# Reading a nanobody interface on a DUF2378 protein

The target was a DUF2378 family protein from Archangium, or possibly one domain of it. The binding site was mostly helical, with a hydrophobic patch bordered by polar and charged side chains.

Target sequence: MPPPREPLVYDVTVEAMFSRALKGRLSPRLKTRVKEAGIDLDAKLKPSYPREVWLRTMRLVVADLYQGVPEERAWFELGERMVDSFSETLMGPAIVGILKLLGPKRALGRMSQTFQHANNYMQSKLEELGPGRFMLWVNEVGISPHFIAGTVSATLRISGATNPRVELSEFDGHQCTYAIFF

Starting nanobody: QVQLQESGGGLVQAGGSLRLSCAASGRTFSILAMGWFRQAPGKEREFVAAILWLLGSTYDADSVKGRFAISRDNAKNTVYLQMNSLKPEDTAVYYCAAGEDVYYLGSERMYDYWGQGTQVTVSS

Computed backbone of the complex, before any changes:
Amino acid sequence: MPPPREPLVYDVTVEAMFSRALKGRLSPRLKTRVKEAGIDLDAKLKPSYPREVWLRTMRLVVADLYQGVPEERAWFELGERMVDSFSETLMGPAIVGILKLLGPKRALGRMSQTFQHANNYMQSKLEELGPGRFMLWVNEVGISPHFIAGTVSATLRISGATNPRVELSEFDGHQCTYAIFF
Amino acid sequence: QVQLQESGGGLVQAGGSLRLSCAASGRTFSILAMGWFRQAPGKEREFVAAILWLLGSTYDADSVKGRFAISRDNAKNTVYLQMNSLKPEDTAVYYCAAGEDVYYLGSERMYDYWGQGTQVTVSS
């Protein structure tokens, strides 16, 4: 395994969050706070941003938009929103159609590739334990293990799972193992 | 695992047309999207058009909208780029790309496989 590089989050991830997931929810004040934290949402995005810049902006988002919501729930709902917001784009219905054709098992099996397209530091491994029972290990959750759980839960639902459950099995502050049922 | 072979490039007069082809071979069942990118000398590679393989939905860059059309032939595992009303500014190496993901179709980061490129030159 090569040594880790500087952790980066790619422009496509920033755009997905701020231009799609949070469309219509970004006050001028929040935009200013995010700019001060290192991401200028009114300019052309850089190709990537340091993970620490991304983490600071995400904490600002949760603090502003999820006041009064328990933190773990806020992160989970934001993770779900990041995935669900793709259905609201011009290409969204086609993307959802493809995910339904794949089904939840194959959509889950592609999550490692999806993480690698979003940033340069996440890796995951999936183990099937039985019909509809999986363990997903993630080496670095970045923001919150609940944010990742929300993205996984929404992906399963969009791909056809009727009542997916994504539960934290182990978490050490960086690595997280999820127990997944559907 | 997936190999992409472009063809159809060449020299054409401004206002003319060209049709590029890209044949995919190998483990093509995993491909969910295909696209075209181009790179002019001294410029960054830019998105031109993409197609969702299974459903045929397309997405075009603003700079080519109305002039270029991406299409597919499922039986041949081939995608096409029809280029009409060509301008000198369209001169570039055109790359075919294929990806196993469907998010962010306009970003080259989402494409896992790339062809070697085919030169298109539009004379004034």

Numbering runs sequentially along each chain, without an antibody scheme. Every structure and outcome here was computed by a predictive model, and none was measured in a laboratory.

At the start, the nanobody's CDR1 and CDR2 loops lay over the target's Met91, Ala94, Ile98, Leu101 and Leu102. CDR3 shared that patch and extended to the target's Tyr10, Phe86, Arg110 and His117. Each trial swapped nanobody residues in the best design so far, called the parent, and was judged against it.

## 1. Positions 54 and 107

Leucine 54 to threonine, together with serine 107 to glycine, was predicted to be strongly destabilizing for binding. In the parent, Leu54 of CDR2 rested on the target's Leu101, while Ser107 of CDR3 only grazed the target's Val12. The variant had no reliable bound model. Threonine offers less nonpolar surface and glycine loosens a loop, so either could have been responsible.

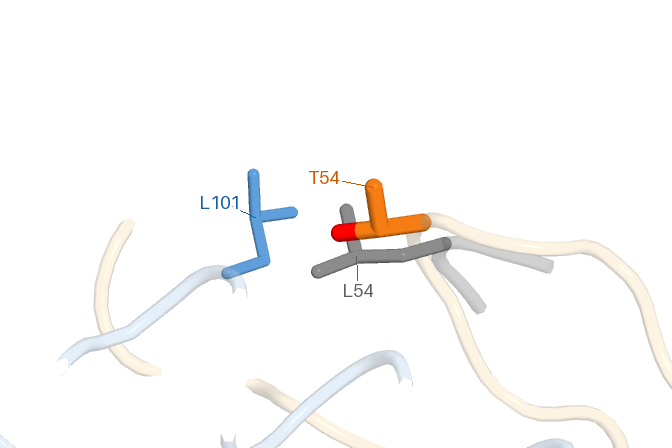
Leucine 54 to threonine beside the target's Leu101, with the old side chain gray, the new one orange and target residues blue. Dashes in these pictures mark polar contacts in a single prediction; the discussion ignores those that don't recur across predictions.

## 2. Position 103

When tyrosine 103 was changed to glycine, the prediction was looser binding. This CDR3 ring had lain against the target's Phe86 and Ile95. Glycine has no side chain to cover that hydrophobic surface, which may be why the variant could not be placed with confidence.

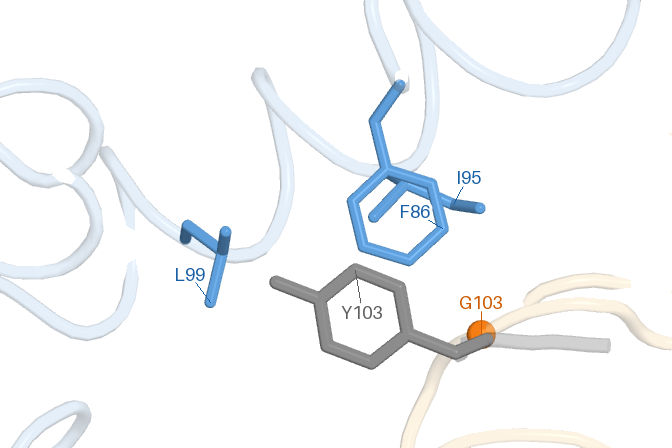
Tyrosine 103 to glycine, with the target's Phe86, Ile95 and Leu99.

## 3. Position 109

There was reason to expect that arginine 109 to aspartate made binding much weaker. Arg109, in CDR3, had leaned on the target's Tyr10, and no dependable pose emerged without it. Aspartate is shorter, and its negative charge would probably be unwelcome near the target's Asp11.

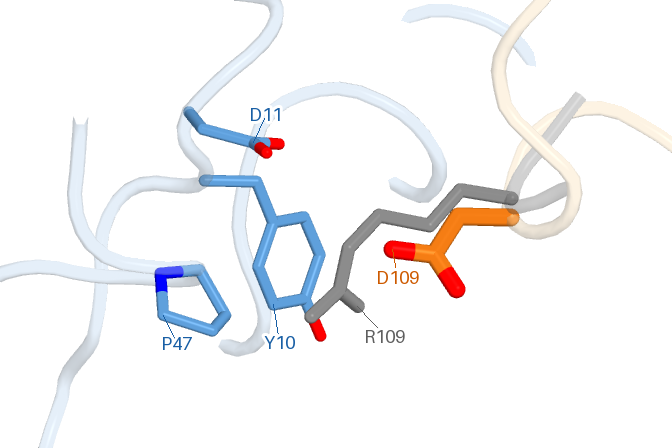
Arginine 109 to aspartate, overlaid on the parent's pose, with the target's Tyr10, Asp11 and Pro47.

## 4. Positions 52 and 55

With leucine 52 to phenylalanine and leucine 55 to arginine, the complex was predicted to form far less readily. Both CDR2 leucines had touched the target's Ala94 and Ile98, with Leu52 also reaching Met91 and Leu55 reaching Gly97 and Leu101. The variant's placement was uncertain. A long, charged arginine may have suited this nonpolar surface poorly, but neither swap was tested alone.

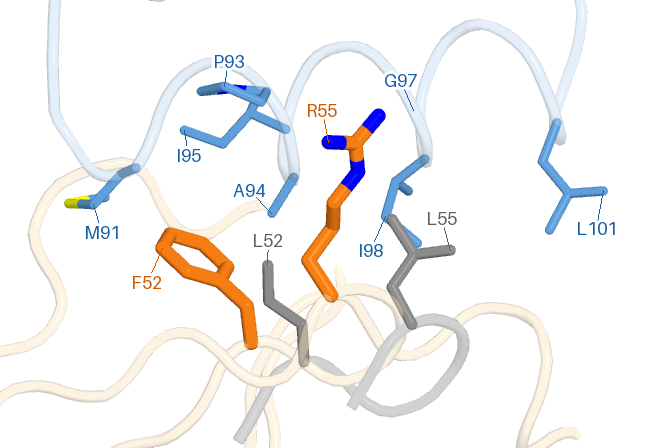
Leucine 52 to phenylalanine and leucine 55 to arginine, with target residues including Met91, Ala94, Ile98 and Leu101.

## 5. Positions 30 and 110

For serine 30 to arginine with methionine 110 to glutamine, predicted binding worsened. Ser30 of CDR1 had brushed the target's Arg110, and Met110 of CDR3 had rested on the target's His117. No convincing complex remained. Repulsion between arginines and poorer packing on the histidine were both plausible causes.

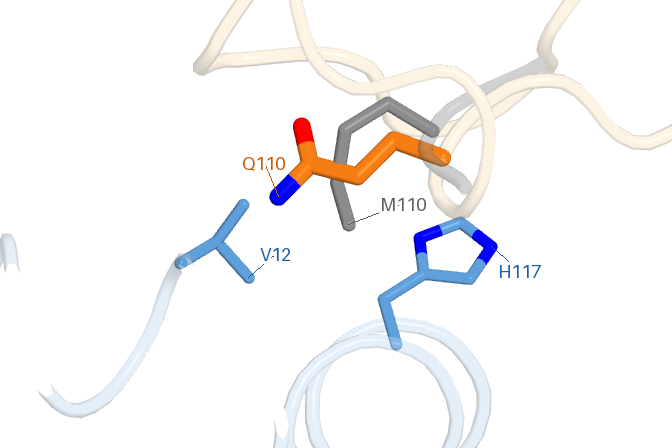
Methionine 110 to glutamine, with the target's Val12 and His117.

## 6. Position 32

The next swap, leucine 32 to valine, was computed to destabilize binding severely. From CDR1, Leu32 had reached the target's Ile98, Leu102 and Arg110. Valine is also hydrophobic, yet it gave no trustworthy pose, suggesting that the side chain's length and shape mattered too.

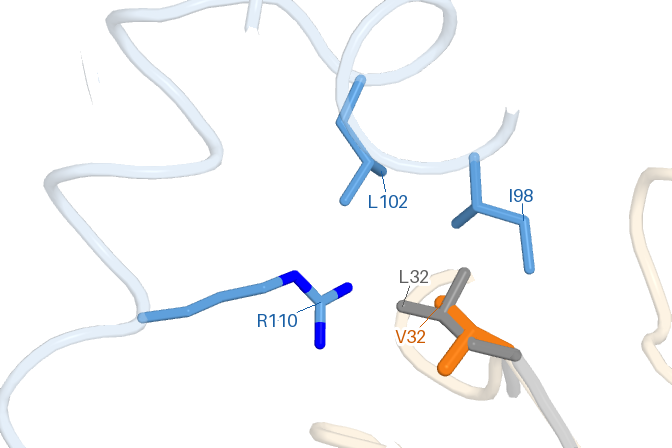
Leucine 32 to valine, with the target's Ile98, Leu102 and Arg110.

## 7. Position 109

Introducing arginine 109 to leucine gave much looser predicted binding. Leucine might in principle have replaced arginine's packing on the target's Tyr10, but the model found no settled arrangement. Since leucine is uncharged, repulsion alone could not explain this position's sensitivity. Arginine's reach or positive charge seemed to contribute.

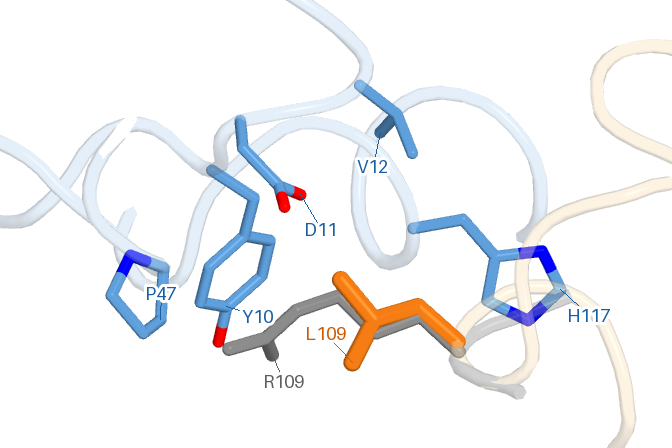
Arginine 109 to leucine, with target residues including Tyr10, Asp11 and Pro47.

## 8. Position 55

Leucine 55 to asparagine was expected to make binding stronger. Leucine had spread across the target's Ala94, Gly97, Ile98 and Leu101. Asparagine kept the Ile98 contact and hydrogen-bonded to the backbone of Ala94, although the nanobody's Glu100 lost a backbone hydrogen bond with the target's Arg110. Even a hydrophobic helix offers polar backbone atoms, and a compact amide may have taken advantage of them. This variant became the parent.

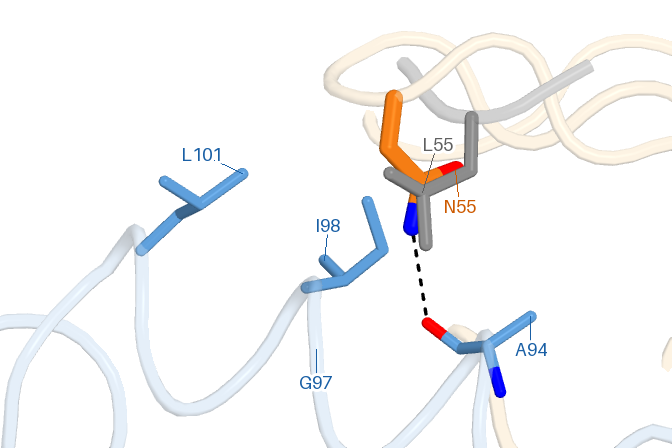
Leucine 55 to asparagine, with the target's Ala94, Gly97, Ile98 and Leu101.

## 9. Position 52

After leucine 52 to alanine, the modelled complex formed far less readily. Leucine had covered the target's Ala94, Ile95 and Ile98, whereas alanine reached only Ile98. The nanobody's Leu54 and Asn55 also lost Ile98. In CDR3, Val102 moved from the target's Ile95 to Ile98, and Tyr103 picked up Ile95. Bulk at position 52 apparently helped seat the whole CDR2 loop.

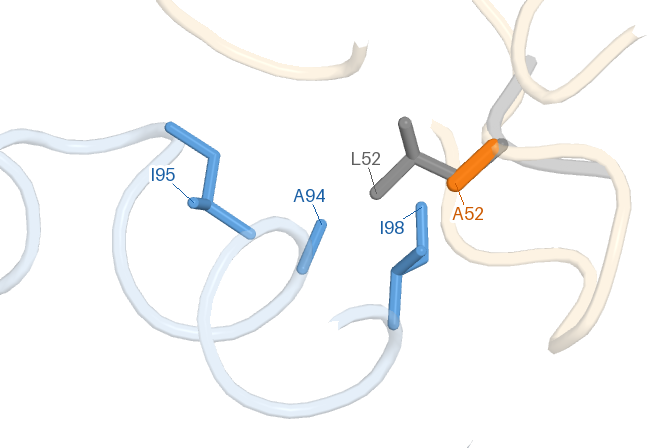
Leucine 52 to alanine, with the target's Ala94, Ile95 and Ile98.

## 10. Position 101

For aspartate 101 to histidine, predicted binding worsened sharply. Asp101 of CDR3 had nestled against the target's Thr114 and His117 and hydrogen-bonded to both. The variant could not be positioned reliably. A larger ring without the negative charge probably could not reproduce the carboxylate's hydrogen-bond geometry.

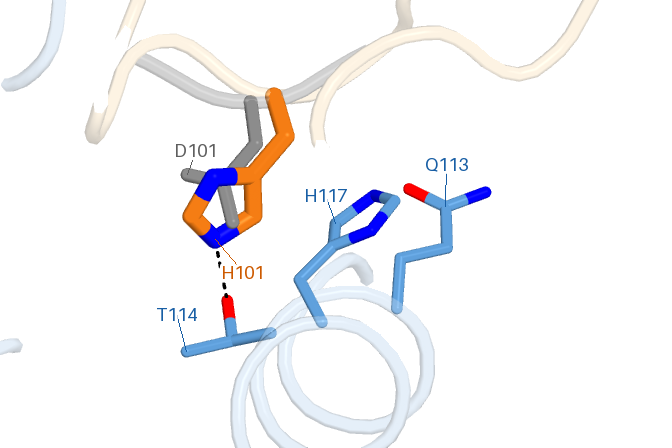
Aspartate 101 to histidine, with the target's Gln113, Thr114 and His117.

## 11. Positions 52 and 58

Leucine 52 to tyrosine, combined with threonine 58 to alanine, was predicted to be stabilizing for binding. Tyrosine kept the target's Ala94 and Ile98 but gave up Ile95. Thr58 of CDR2 had only skimmed the target's Met91, and alanine made no lasting contact. The nanobody's Val102 shifted from the target's Ile95 to Ile98, its Tyr103 gained Ile95, and its Asn55 lost the hydrogen bond to Ala94.

These contacts did not clearly explain the gain, and neither swap could claim it alone. An aromatic ring was at least acceptable at position 52. Both swaps were carried into the new parent.

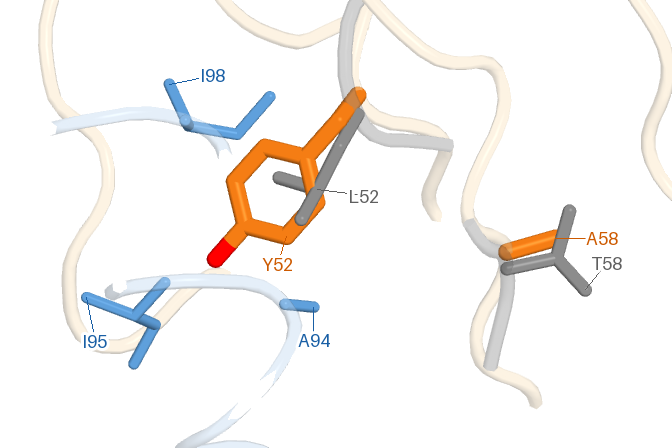
Leucine 52 to tyrosine and threonine 58 to alanine, with the target's Ala94, Ile95 and Ile98.

## 12. Position 109

When arginine 109 was changed to glutamine, the model indicated looser binding. In this parent, arginine both packed on the target's Tyr10 and formed a salt bridge with its Asp11. Glutamine preserved the packing without the bridge. Aspartate, leucine and glutamine all lack a positive charge, so their shared decline suggested that the charge mattered.

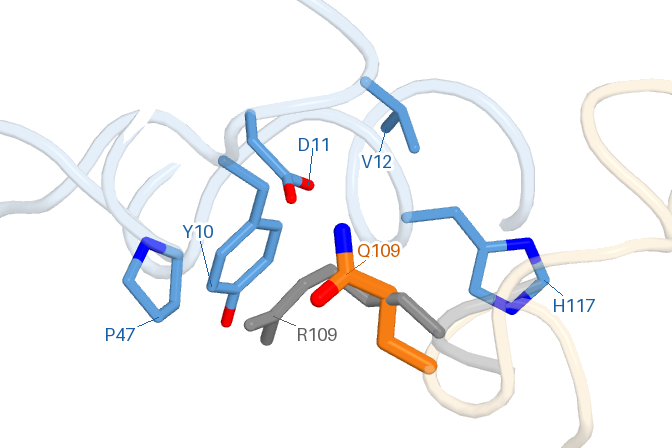
Arginine 109 to glutamine, with target residues including Tyr10, Asp11 and Pro47.

## 13. Positions 54 and 103

Leucine 54 to phenylalanine with tyrosine 103 to histidine was expected to make binding much weaker. Leu54 had fitted against the target's Ile98, Leu101 and Leu102, and Tyr103 against its Phe86, Ile95 and Thr114. No credible pose resulted. Phenylalanine may have crowded its site, or the smaller, more polar histidine may have filled its own poorly.

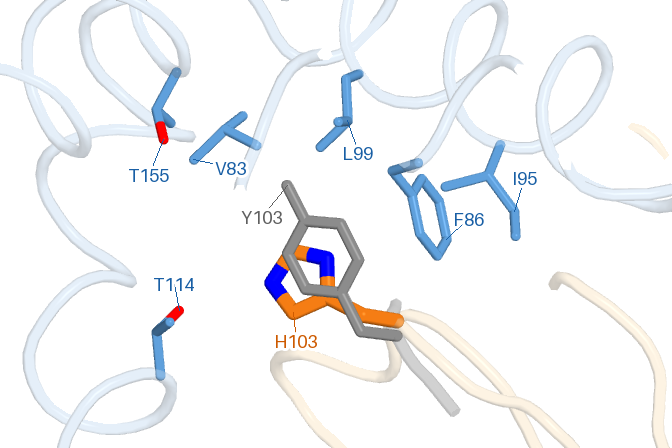
Tyrosine 103 to histidine, with target residues including Phe86, Ile95 and Thr114.

## 14. Position 103

Upon swapping tyrosine 103 to arginine, the complex was predicted to form far less readily. Arginine still touched the target's Phe86 and Ile95, and now hydrogen-bonded to Thr114. However, the nanobody's Asp101 lost its hydrogen bond and packing with the target's His117, and Leu32 moved from the target's Arg110 to Ile98.

New contacts from the nanobody's Tyr52 to the target's Ile95, and from Glu100 to the target's Arg110, evidently did not compensate. Taken with the glycine result, this suggested a need for a large, uncharged ring.

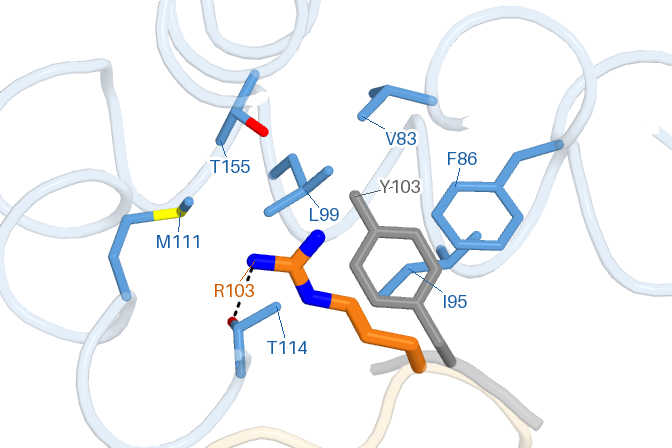
Tyrosine 103 to arginine, with target residues including Phe86, Ile95 and Thr114.

## 15. Position 104

For tyrosine 104 to phenylalanine, predicted binding held about steady. Either ring at this CDR3 position lay against the target's Val12, Ala16 and Phe86, so the hydroxyl appeared dispensable. The parent kept its tyrosine.

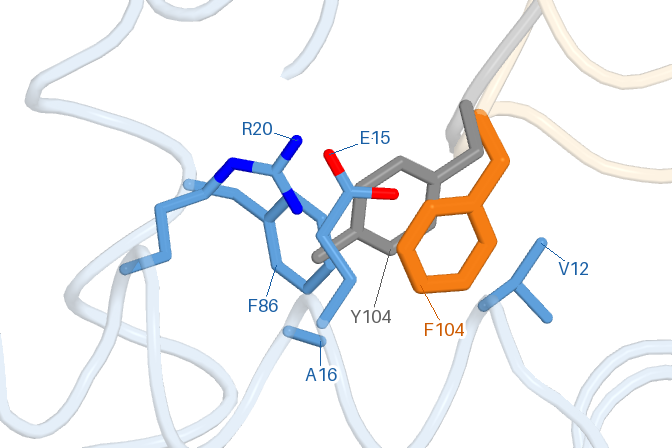
Tyrosine 104 to phenylalanine, with target residues including Val12, Ala16 and Phe86.

## 16. Positions 54 and 59

The pairing of leucine 54 to valine and tyrosine 59 to proline was computed to be destabilizing for binding. Valine kept the target's Leu101 but fell short of Ile98 and Leu102. Proline, also in CDR2, kept the target's Met91 but lost Ala94. Farther off, the nanobody's Ser30 and Leu32 lost contacts with the target's Arg110, and Asp101 stopped packing on the target's Thr114. Either valine's shorter reach or proline's rigid backbone could have shifted the fit.

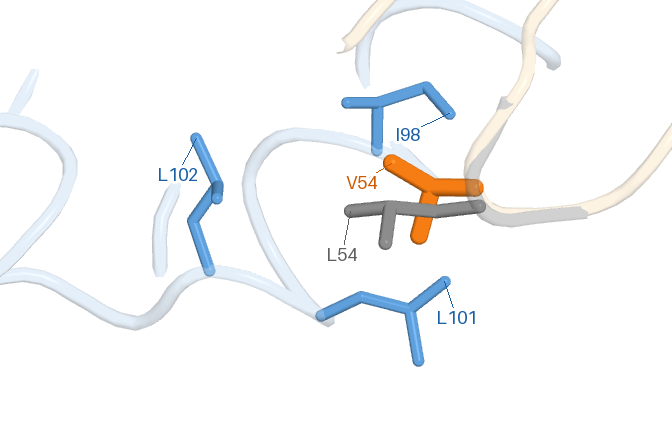
Leucine 54 to valine, with the target's Ile98, Leu101 and Leu102.

## 17. Positions 32 and 110

Introducing leucine 32 to glutamate and methionine 110 to glutamate gave much looser predicted binding. Leu32 had lain against the target's Leu102 and Arg110, and Met110 against its His117. Although an acid might seem a natural partner for arginine or histidine, no well-defined complex appeared. Both positions probably supplied nonpolar packing, though their separate effects were unresolved.

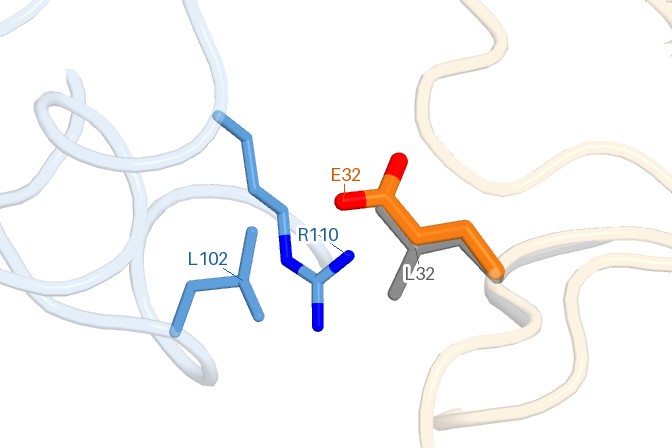
Leucine 32 to glutamate, overlaid on the parent's pose, with the target's Leu102 and Arg110.

## 18. Position 59

There was reason to expect that tyrosine 59 to leucine made binding stronger. Tyrosine had touched the target's Met91 and Ala94. Leucine kept only Met91, while the nanobody's Tyr52 gained contact with the target's Ile95. A smaller hydrophobic neighbour, free of proline's backbone restriction, may have let that ring settle more closely. The swap was kept.

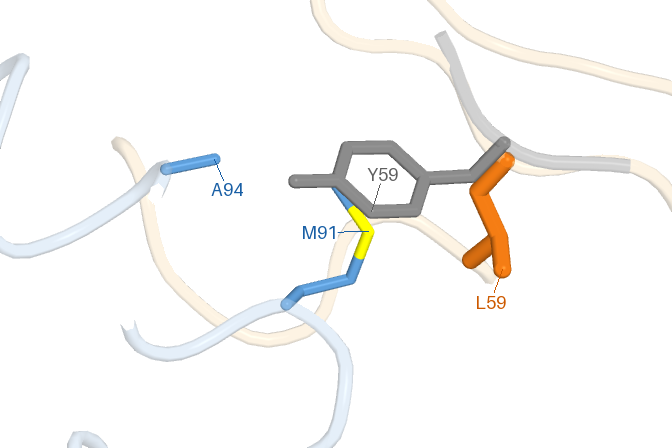
Tyrosine 59 to leucine, with the target's Met91 and Ala94.

## What the target wanted from a binder

The best design came from trial 18. It had a confidently modelled interface and was predicted to bind far better than the start. All its swaps lay in CDR2: leucine 52 to tyrosine, leucine 55 to asparagine, threonine 58 to alanine and tyrosine 59 to leucine.

Final nanobody: QVQLQESGGGLVQAGGSLRLSCAASGRTFSILAMGWFRQAPGKEREFVAAIYWLNGSALDADSVKGRFAISRDNAKNTVYLQMNSLKPEDTAVYYCAAGEDVYYLGSERMYDYWGQGTQVTVSS

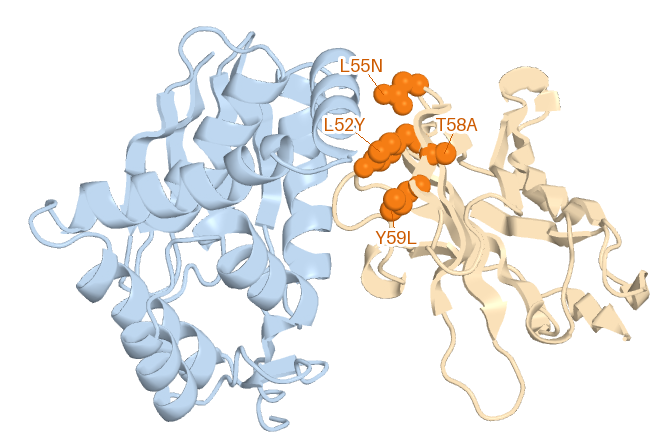
The whole final complex, with the target pale blue, the nanobody pale orange and side chains that differ from the start as orange spheres.

On the hydrophobic patch, the predictions favored a bulky nanobody residue at 52 over the target's Ala94, Ile95 and Ile98, leucine at 32 against Leu102, and leucine at 59 against Met91. Asparagine suited position 55, although its initial hydrogen bond did not persist. The nanobody's Leu54 and Met110 looked worth keeping, but were changed only in pairs.

In CDR3, the predictions favored tyrosine at 103 against the target's Phe86 and Ile95, and either tyrosine or phenylalanine at 104. They also favored aspartate at 101 for the target's Thr114 and His117, and arginine at 109 for its Tyr10 and Asp11. The nanobody's Glu100 formed a salt bridge with the target's Arg110, and its Asp112 hydrogen-bonded to His117, but neither was varied.

The predictions weighed against shortening the side chains at 32, 52 and 103, placing a charge at 103, and giving up the charges at 101 and 109.